Nanobody variants against a TfoX N-terminal domain-containing protein

Our target is a TfoX N-terminal domain-containing protein from Alphaproteobacteria.

Target sequence: MGHDPKELQTVMAAACPPDLELGFRPMFGGIMGYAAGQAFASLSNVGLALKMTGADHAAMRAVPDVRPLRYEPDDPPSKSYLLVPDAMLSDRDSLRSWIARSAAGLKPTTRTPRKKLSEGK

Starting nanobody sequence: QVQLQESGGGLVQAGGSLRLSCAASGYTISTSPVGWYRQAPGKEREFVAAIRSRGSTYYADSVKGRFTISRDNAKNTVYLQMNSLKPEDTAVYYCAAGRSRESMIPQYWGQGTQVTVSS

Co-folded model of the target and the binder:
């Protein structure tokens, strides 16, 4: 059951907290979502995955049907990116909450002058 | 240091075929995802096809069944065989490569090659 990355982009943008500076850039076979220049979301045929760290990672792992991101069945599971279950994709309030928690866990980029902002760092 | 050089573009009639090549230097084509993007005037750059280091292939829905990505590791070259071309396929085609085996983000880009499909 494949997902359409462009459809996922529409769902994510509609759910996103209104004050989050959300950006999107291409990746192979999909779209990478950025918050304030840092990659935090993977949108591909396997679904929408959010980068989660620390306690929020453990909390999201406890949600039914959440699993680590894998682009291929035999890839190692991602240590940080977690796939959003289909039920959560339909639950805008829940999705917004996890998007906000994912973005809050990103490293601060406060006034890092002239440093390159790289996709997927 | 890393260079991706596209070739094989040109003018072709609708229904025709072209094969694009992407020769890499300073980079081993088999160690990360490599693929093709395209950009028509006034449109966003869009994904066309990719091949991962393990050989799995991915295609945009608009090109499935018509385009085939492949690679020749001995020649360090990736190909895009484009069959049943349509005017909507007219674009500059770019070769792109990831930095590492697990990186799905294009880090290296070629200069592009023009493909023009006439009615």
């Amino acid at each position: 059951m494949g997902h359409d990355p462009k459809e996922l982009q529409t769902v994510m943008a509609a759910a996103c907290p209104p004050d989050l500076e959300l950006g999107f850039r291409p990746m192979f076979g999909g779209i990478m979502g950025y918050a304030a220049g840092q990659a935090f979301a993977s949108l591909s045929n396997v679904g929408l995955a959010l980068k989660m760290t620390g306690a929020d990672h453990a909390a999201m792992r406890a949600v039914p049907d959440v699993r680590p991101l894998r682009y291929e069945p035999d890839d190692p599971p991602s240590k940080s990116y977690l796939l959003v279950p289909d039920a959560m994709l339909s639950d805008r309030d829940s999705l917004r909450s996890w998007i906000a928690r994912s973005a809050a866990g990103l490293k601060p980029t406060t006034r890092t002058p002239r440093k390159k902002l790289s996709e997927g760092k | 240091q890393v260079q991706l050089q596209e070739s094989g573009g040109g003018l072709v009639q609708a229904g025709g075929s072209l094969r694009l090549s992407c020769a890499a230097s300073g980079y081993t084509i088999s160690t990360s995802p490599v693929g093709w993007y395209r950009q028509a005037p006034g449109k966003e750059r869009e994904f066309v096809a990719a091949i991962r280091s393990r050989g799995s292939t991915y295609y945009a829905d608009s090109v499935k069944g018509r385009f085939t990505i492949s690679r020749d590791n001995a020649k360090n070259t990736v190909y895009l065989q484009m069959n049943s071309l349509k005017p909507e396929d007219t674009a500059v085609y770019y070769c792109a490569a990831g930095r590492s085996r697990e990186s799905m983000i294009p880090q290296y880009w070629g200069q592009g090659t023009q493909v023009t499909v006439s009615s």

Every structure here is a computed model of target and binder, and every binding outcome is a prediction rather than a measurement.

We begin with p.Arg52Tyr + p.Met104Ile in the binder, which has essentially no effect on predicted binding. Position 52 trades a salt bridge to target Asp75 for packing on target Phe28 and Tyr71 and a hydrogen bond to the Phe28 backbone. Position 104 shifts its packing from Phe28 to target Met27 and Met32. Gains and losses may cancel, and the starting design remains our reference, the best so far.

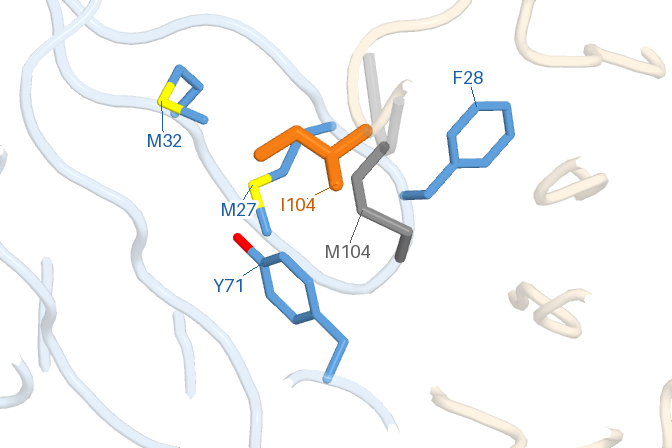
Here p.Met104Ile is shown with the old side chain gray, the new one orange, and target Met27, Phe28, Met32 and Tyr71 blue. Here and below, any dashes link polar atoms that lie close in one sampled model; the description keeps to bonds found in a majority of the models.

As far as predicted binding goes, p.Arg52Tyr + p.Gly98Pro is beneficial. Binder Tyr52 again bonds to the backbone of target Phe28, and in CDR3, Pro98 rests against that phenylalanine, which glycine only grazed. Proline may also stiffen the loop, though neither substitution is tested alone. This variant becomes the reference.

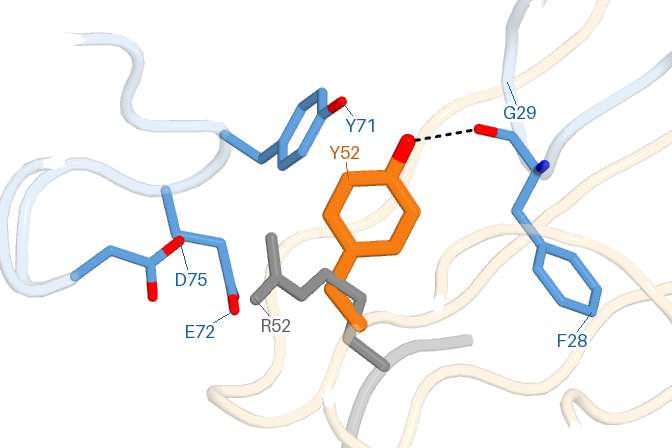
We see p.Arg52Tyr beside target Phe28, Tyr71, Glu72 and Asp75.

Computationally, the binder carrying p.Arg54Gly + p.Gln107Asp binds far less favorably than the reference. Binder Arg54 lay against target Glu72 and Asp74 and paired with Asp75, whereas binder Gln107 had no lasting contact. The variant cannot be placed reliably, but removing a positive charge beside this acidic loop is a plausible cost.

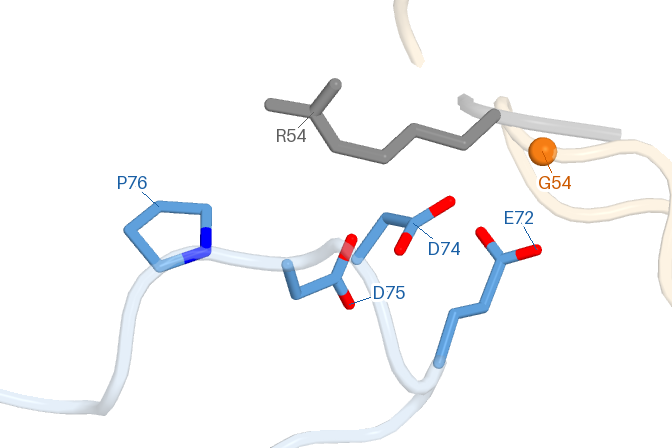
Here p.Arg54Gly appears with target Glu72, Asp74 and Asp75.

In this model, p.Pro33Val + p.Ser103Asp appears to leave the binder far better at binding. Val33 in CDR1 touches target Phe28, as proline did. Asp103 hydrogen-bonds to target Tyr34 and packs against it and Ala39, where serine made no steady contact. That added foothold may explain the gain, although the two changes come together. Both pass into the new reference.

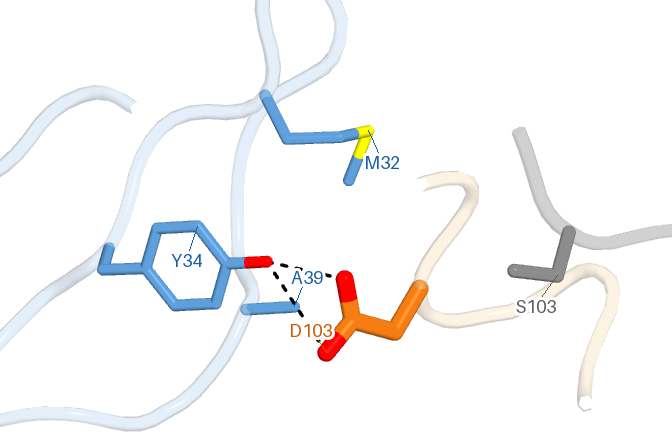
We see p.Ser103Asp near target Tyr34 and Ala39, with the old binder laid onto the new pose.

The pair p.Ala50Met + p.Ser56Asn greatly weakens predicted binding. In the binder's CDR2, Ala50 sat against target Phe28, and Ser56 hydrogen-bonded to target Glu72. No dependable pose emerges, so we can only infer that larger side chains crowd these sites.

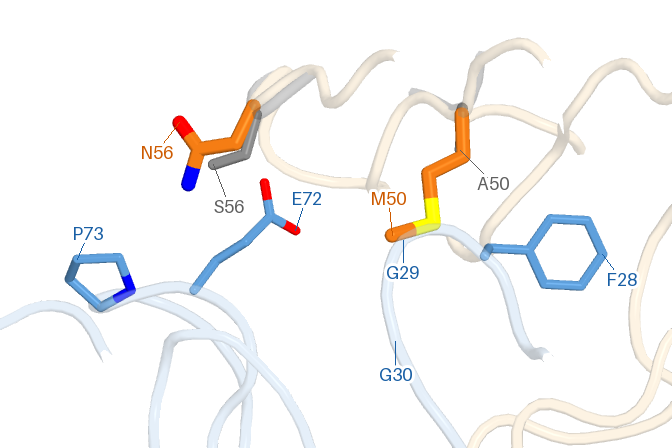
Laid onto the reference pose, p.Ala50Met + p.Ser56Asn appears with target Phe28 and Glu72.

For modeled binding, p.Pro98Met + p.Pro106Val is strongly detrimental. Both binder prolines leaned on target Phe28, and the variant finds no convincing placement. Their rings may supply both a packing surface and the shape of CDR3.

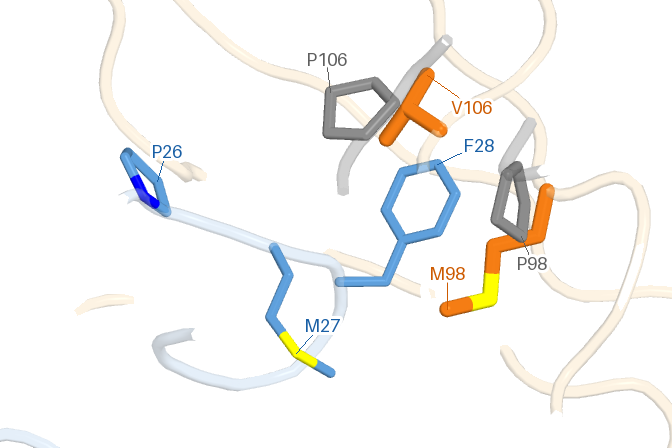
Here p.Pro98Met + p.Pro106Val appears with target Pro26, Met27 and Phe28.

Computationally, p.Tyr52Arg + p.Glu102Asn compares very unfavorably with the reference. Binder Arg52 still touches target Tyr71 but loses tyrosine's hold on Phe28 and Glu72. Binder Asn102 gives up glutamate's salt bridge to target Lys51 and its hydrogen bonds to Ser80 and Tyr81. Either loss could matter.

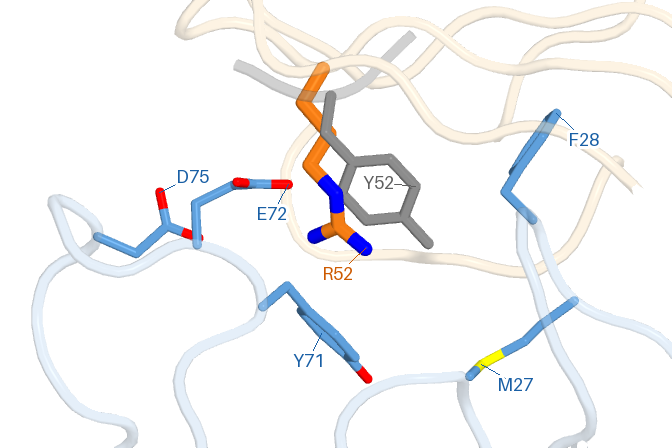
We see p.Tyr52Arg beside target Phe28, Tyr71 and Glu72.

In the model, p.Gly55Lys + p.Ser56Arg leaves the binder worse at binding. Binder Gly55 and Ser56 both hydrogen-bonded to target Glu72 through their backbones, with serine's hydroxyl joining in. Lys55 hardly reaches it, and Arg56 merely rests against it. This glutamate seems to prefer well-placed hydrogen bonds to extra positive charge.

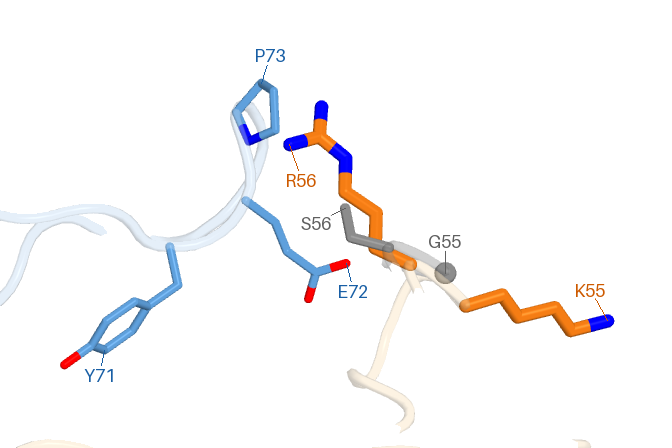
Here p.Gly55Lys + p.Ser56Arg appears with target Tyr71, Glu72 and Pro73.

Next, p.Ala50Tyr + p.Gly55His sharply weakens predicted binding. Binder Tyr50 reaches target Phe28 and Gly29, but framework Phe47 of the binder loses both, suggesting that one ring displaces the other. His55 also forfeits glycine's backbone bond to target Glu72.

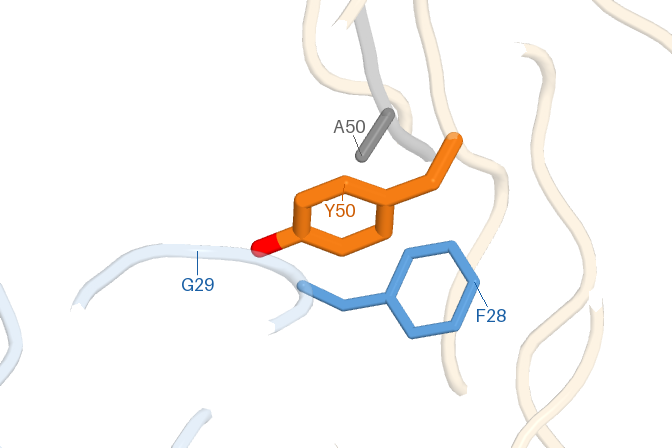
We see p.Ala50Tyr beside target Phe28 and Gly29.

As for predicted binding, p.Glu102Tyr + p.Ile105Trp is detrimental. Binder Tyr102 exchanges glutamate's links to target Lys51, Ser80 and Tyr81 for contacts around Leu69 and Pro76. Trp105 extends its packing to target Tyr34 and Ala39, while binder Asp103 loses its bond to Tyr34. The extra aromatic surface apparently fails to repay the lost polar pairings.

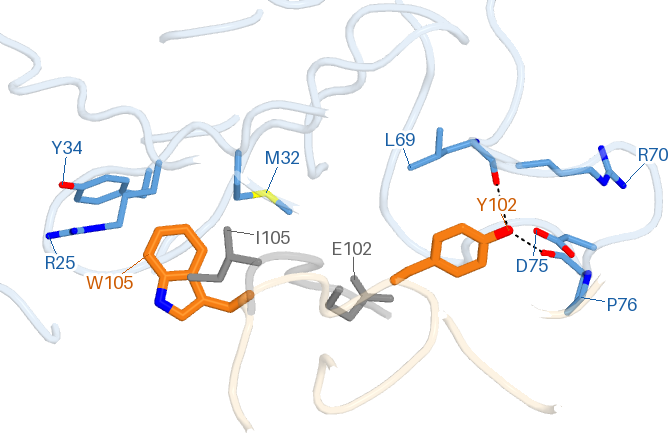
We see p.Glu102Tyr + p.Ile105Trp near target Tyr34, Leu69 and Pro76, with the old binder laid onto the new pose.

Computationally, the variant p.Glu102Trp + p.Asp103Phe binds much less favorably than the reference. It replaces the binder's acids facing target Lys51, Ser80 and Tyr34 with bulky rings. Its pose is uncertain, but lost charge and hydrogen bonding are reasonable suspects.

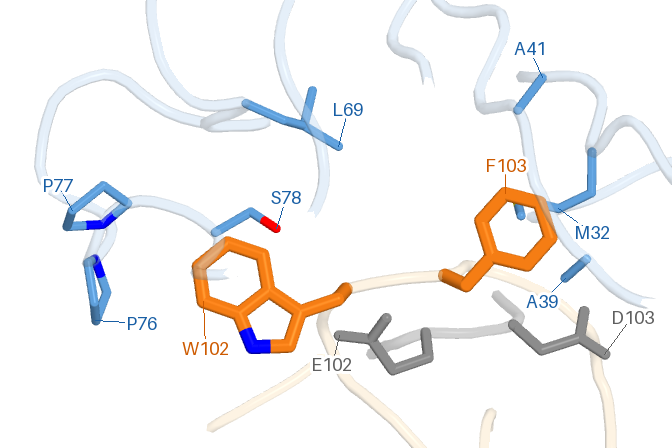
Laid onto the reference pose, p.Glu102Trp + p.Asp103Phe appears with target Met32, Ala39, Leu69 and Ser78.

In this model, p.Ser56His + p.Ile105Gln appears to make a poorer binder. His56 keeps a side-chain bond to target Glu72, but the backbone bonds from binder positions 55 and 56 disappear. Gln105 gains a hydrogen bond to target Tyr34 and leaves target Arg25. The looser grip on Glu72 may outweigh that new bond.

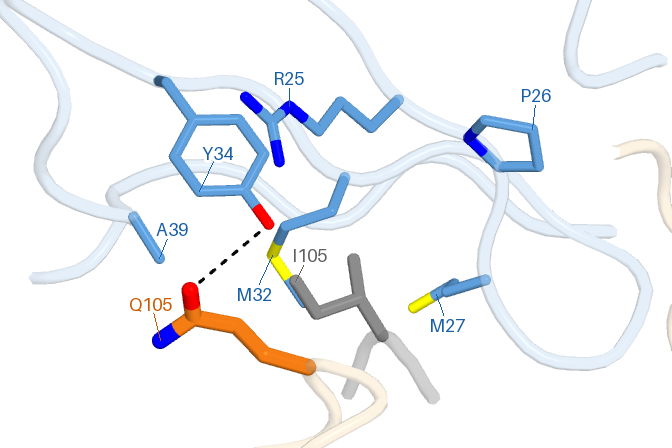
Here p.Ile105Gln appears with target Arg25, Met32, Tyr34 and Ala39.

The combination p.Tyr52Lys + p.Ile105Trp greatly weakens predicted binding. Binder Lys52 forms salt bridges with target Glu72 and Asp75 but abandons Phe28 and Tyr71. Trp105 keeps target Met32 and swaps Arg25 for Ala39. Charge pairing seems a poor replacement for tyrosine's ring and hydroxyl, though tryptophan may share the blame.

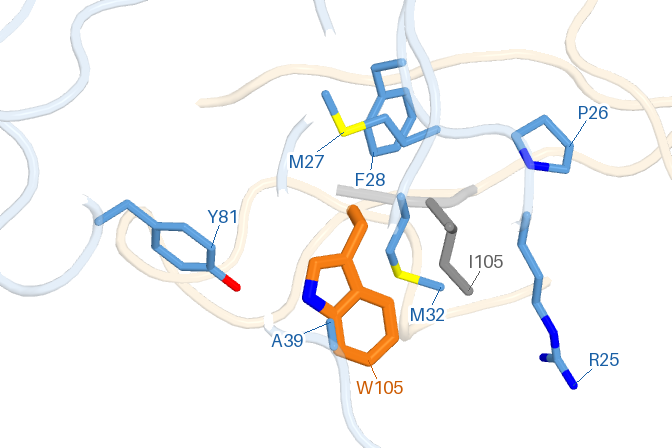
We see p.Ile105Trp beside target Arg25, Met32 and Ala39.

For modeled binding, p.Val33Pro + p.Met104Ile is beneficial. Binder position 33 returns to proline and still touches target Phe28. Ile104 keeps target Met27 and Tyr71 and trades Met32 for Phe28, whose ring may suit a compact, branched neighbor. Binder Glu102 also shifts from target Lys51 toward Ser78 and Lys79. Ile104 was part of a neutral pair earlier, so we cannot credit it alone. This variant is now the reference.

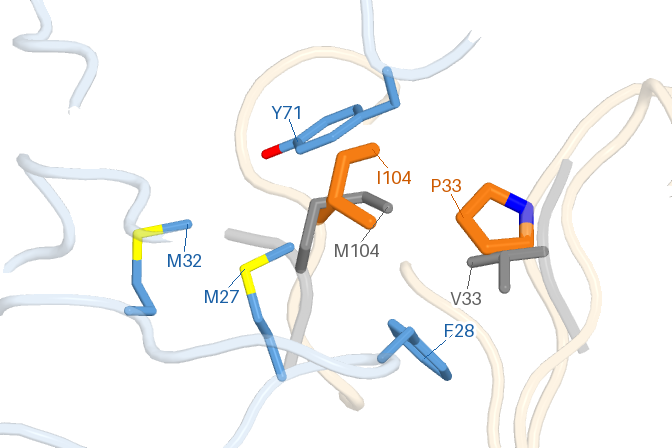
Here p.Val33Pro + p.Met104Ile appears with target Met27, Phe28, Met32 and Tyr71.

Computationally, p.Tyr52Val + p.Ile105Trp compares very poorly with the new reference. There is no trustworthy pose to inspect. Valine lacks the reach and hydroxyl with which binder Tyr52 engaged target Phe28, and tryptophan may crowd the spot where Ile105 met target Met32 and Tyr34.

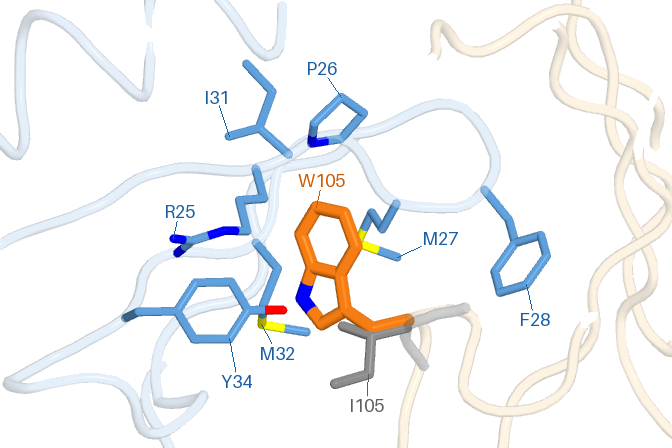
Laid onto the reference pose, p.Ile105Trp appears with target Met27, Met32 and Tyr34.

In the model, p.Gly35Arg + p.Ala96Leu leaves the binder far worse at binding. Both original binder residues only brushed target Phe28, and the variant's placement is unresolved, so contacts explain little. Their small size may leave room for that ring or preserve the nanobody's own packing.

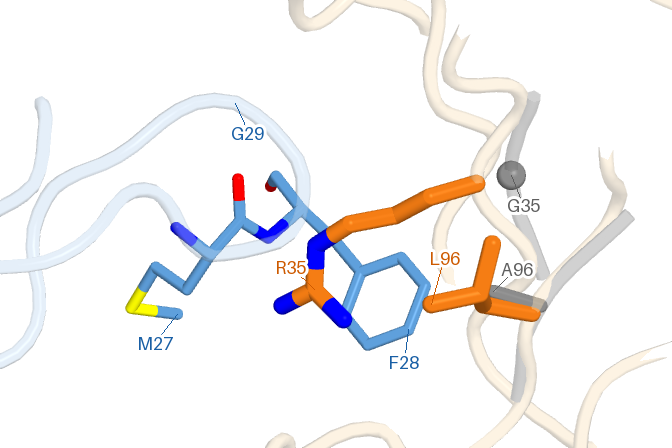
Laid onto the reference pose, p.Gly35Arg + p.Ala96Leu appears with target Met27, Phe28 and Gly29.

The pair p.Arg54Asn + p.Ile105Val severely weakens predicted binding. Without a reliable complex, we reason from the reference: asparagine cannot replace binder Arg54's salt bridge to target Asp75, and valine offers less surface to target Met32 and Tyr34.

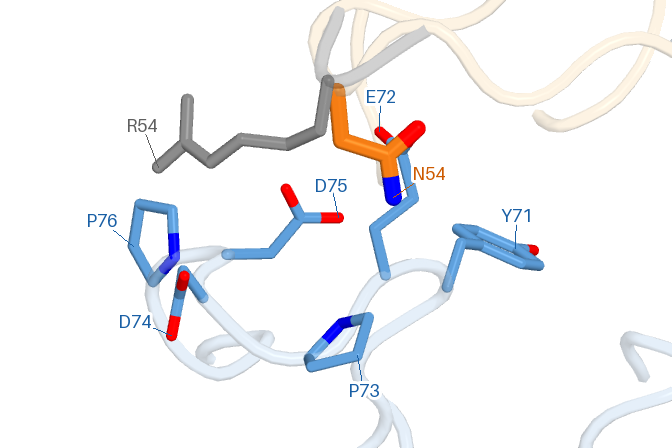
Laid onto the reference pose, p.Arg54Asn appears with target Glu72, Asp74 and Asp75.

As far as predicted binding goes, p.Ser56Tyr + p.Tyr58Leu is strongly detrimental. Binder Tyr56 gains a hydrogen bond to target Asn45 but loses serine's side-chain bond to Glu72. Leu58 keeps target Gly29 and lets go of Asn45. The original hydroxyls seem better placed to serve both partners.

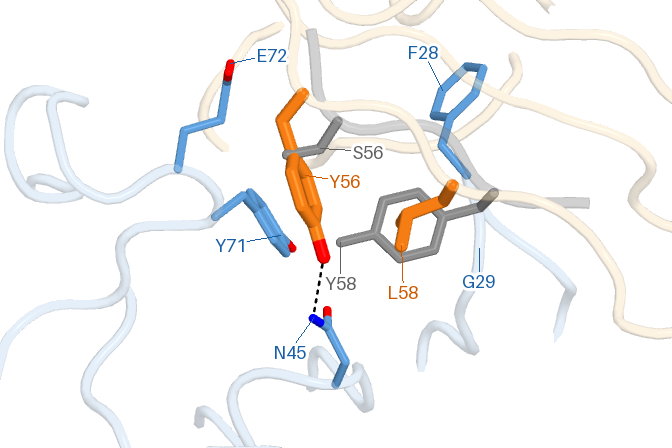
Here p.Ser56Tyr + p.Tyr58Leu appears with target Gly29, Asn45 and Glu72.

Computationally, the binder carrying p.Ala50Leu + p.Pro106Leu binds far less favorably than the reference. Binder Ala50 and Pro106 both bordered target Phe28. No clear pose results, but crowding would fit the poor showing of every variant that enlarges position 50.

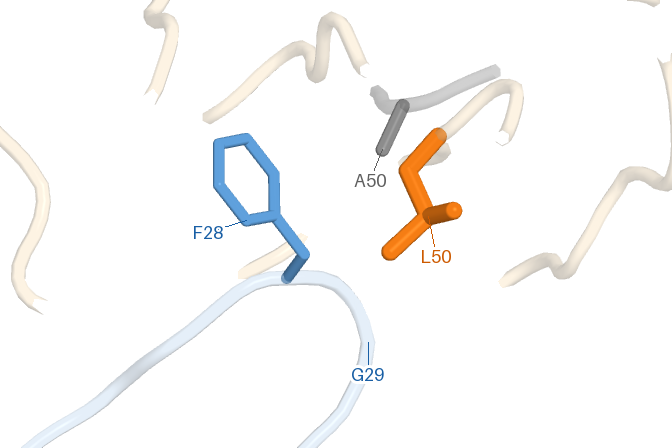
We see p.Ala50Leu beside target Phe28 and Gly29.

The best design overall therefore carries p.Arg52Tyr + p.Gly98Pro + p.Ser103Asp + p.Met104Ile. It is predicted to bind far better than the start, with a confidently modeled interface.

Final sequence: QVQLQESGGGLVQAGGSLRLSCAASGYTISTSPVGWYRQAPGKEREFVAAIYSRGSTYYADSVKGRFTISRDNAKNTVYLQMNSLKPEDTAVYYCAAPRSREDIIPQYWGQGTQVTVSS

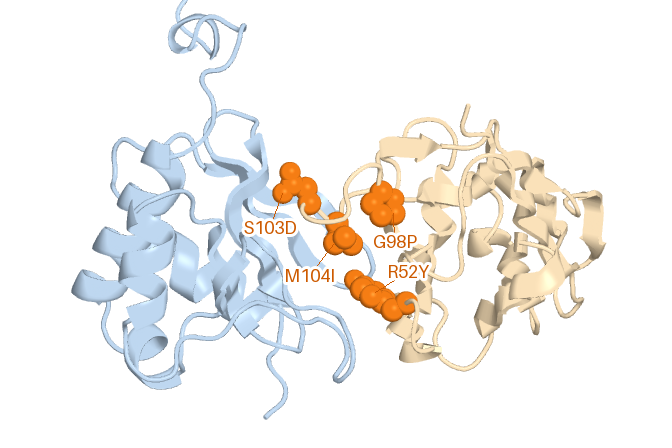
The whole complex shows the target in pale blue and the binder in pale orange, with side chains that differ from the start as orange spheres.

So what does this target want? The predictions favor a close-fitting, largely nonpolar cradle for target Phe28, built from binder Pro33, Phe47, Ala50, Tyr52, Pro98, Ile104 and Pro106. Tyrosine suits position 52 by offering both a ring for packing and a hydroxyl for the target backbone. At the target's acidic loop, they favor the backbone of binder residues 53 to 56 wrapped around Glu72, with glycine at 55, serine at 56 and Arg54 reaching target Asp75. Nearby, binder Tyr58 bonds to target Asn45.

In CDR3, the predictions favor acidic side chains at 102 and 103. In the final model, Glu102 bonds to target Ser78 and Ser80, while Asp103 pairs with target Lys51 and bonds to Tyr81. Binder Ile105 supplies a medium-sized hydrophobic group against target Met32 and Tyr34.

Because the substitutions come in pairs, these individual preferences remain inferences. Taken together, the predictions argue against bulk at binder positions 35, 50, 55, 56 and 96, against aromatic rings at 102, 103 and 105, and against giving up Tyr52, Arg54 or the CDR3 prolines.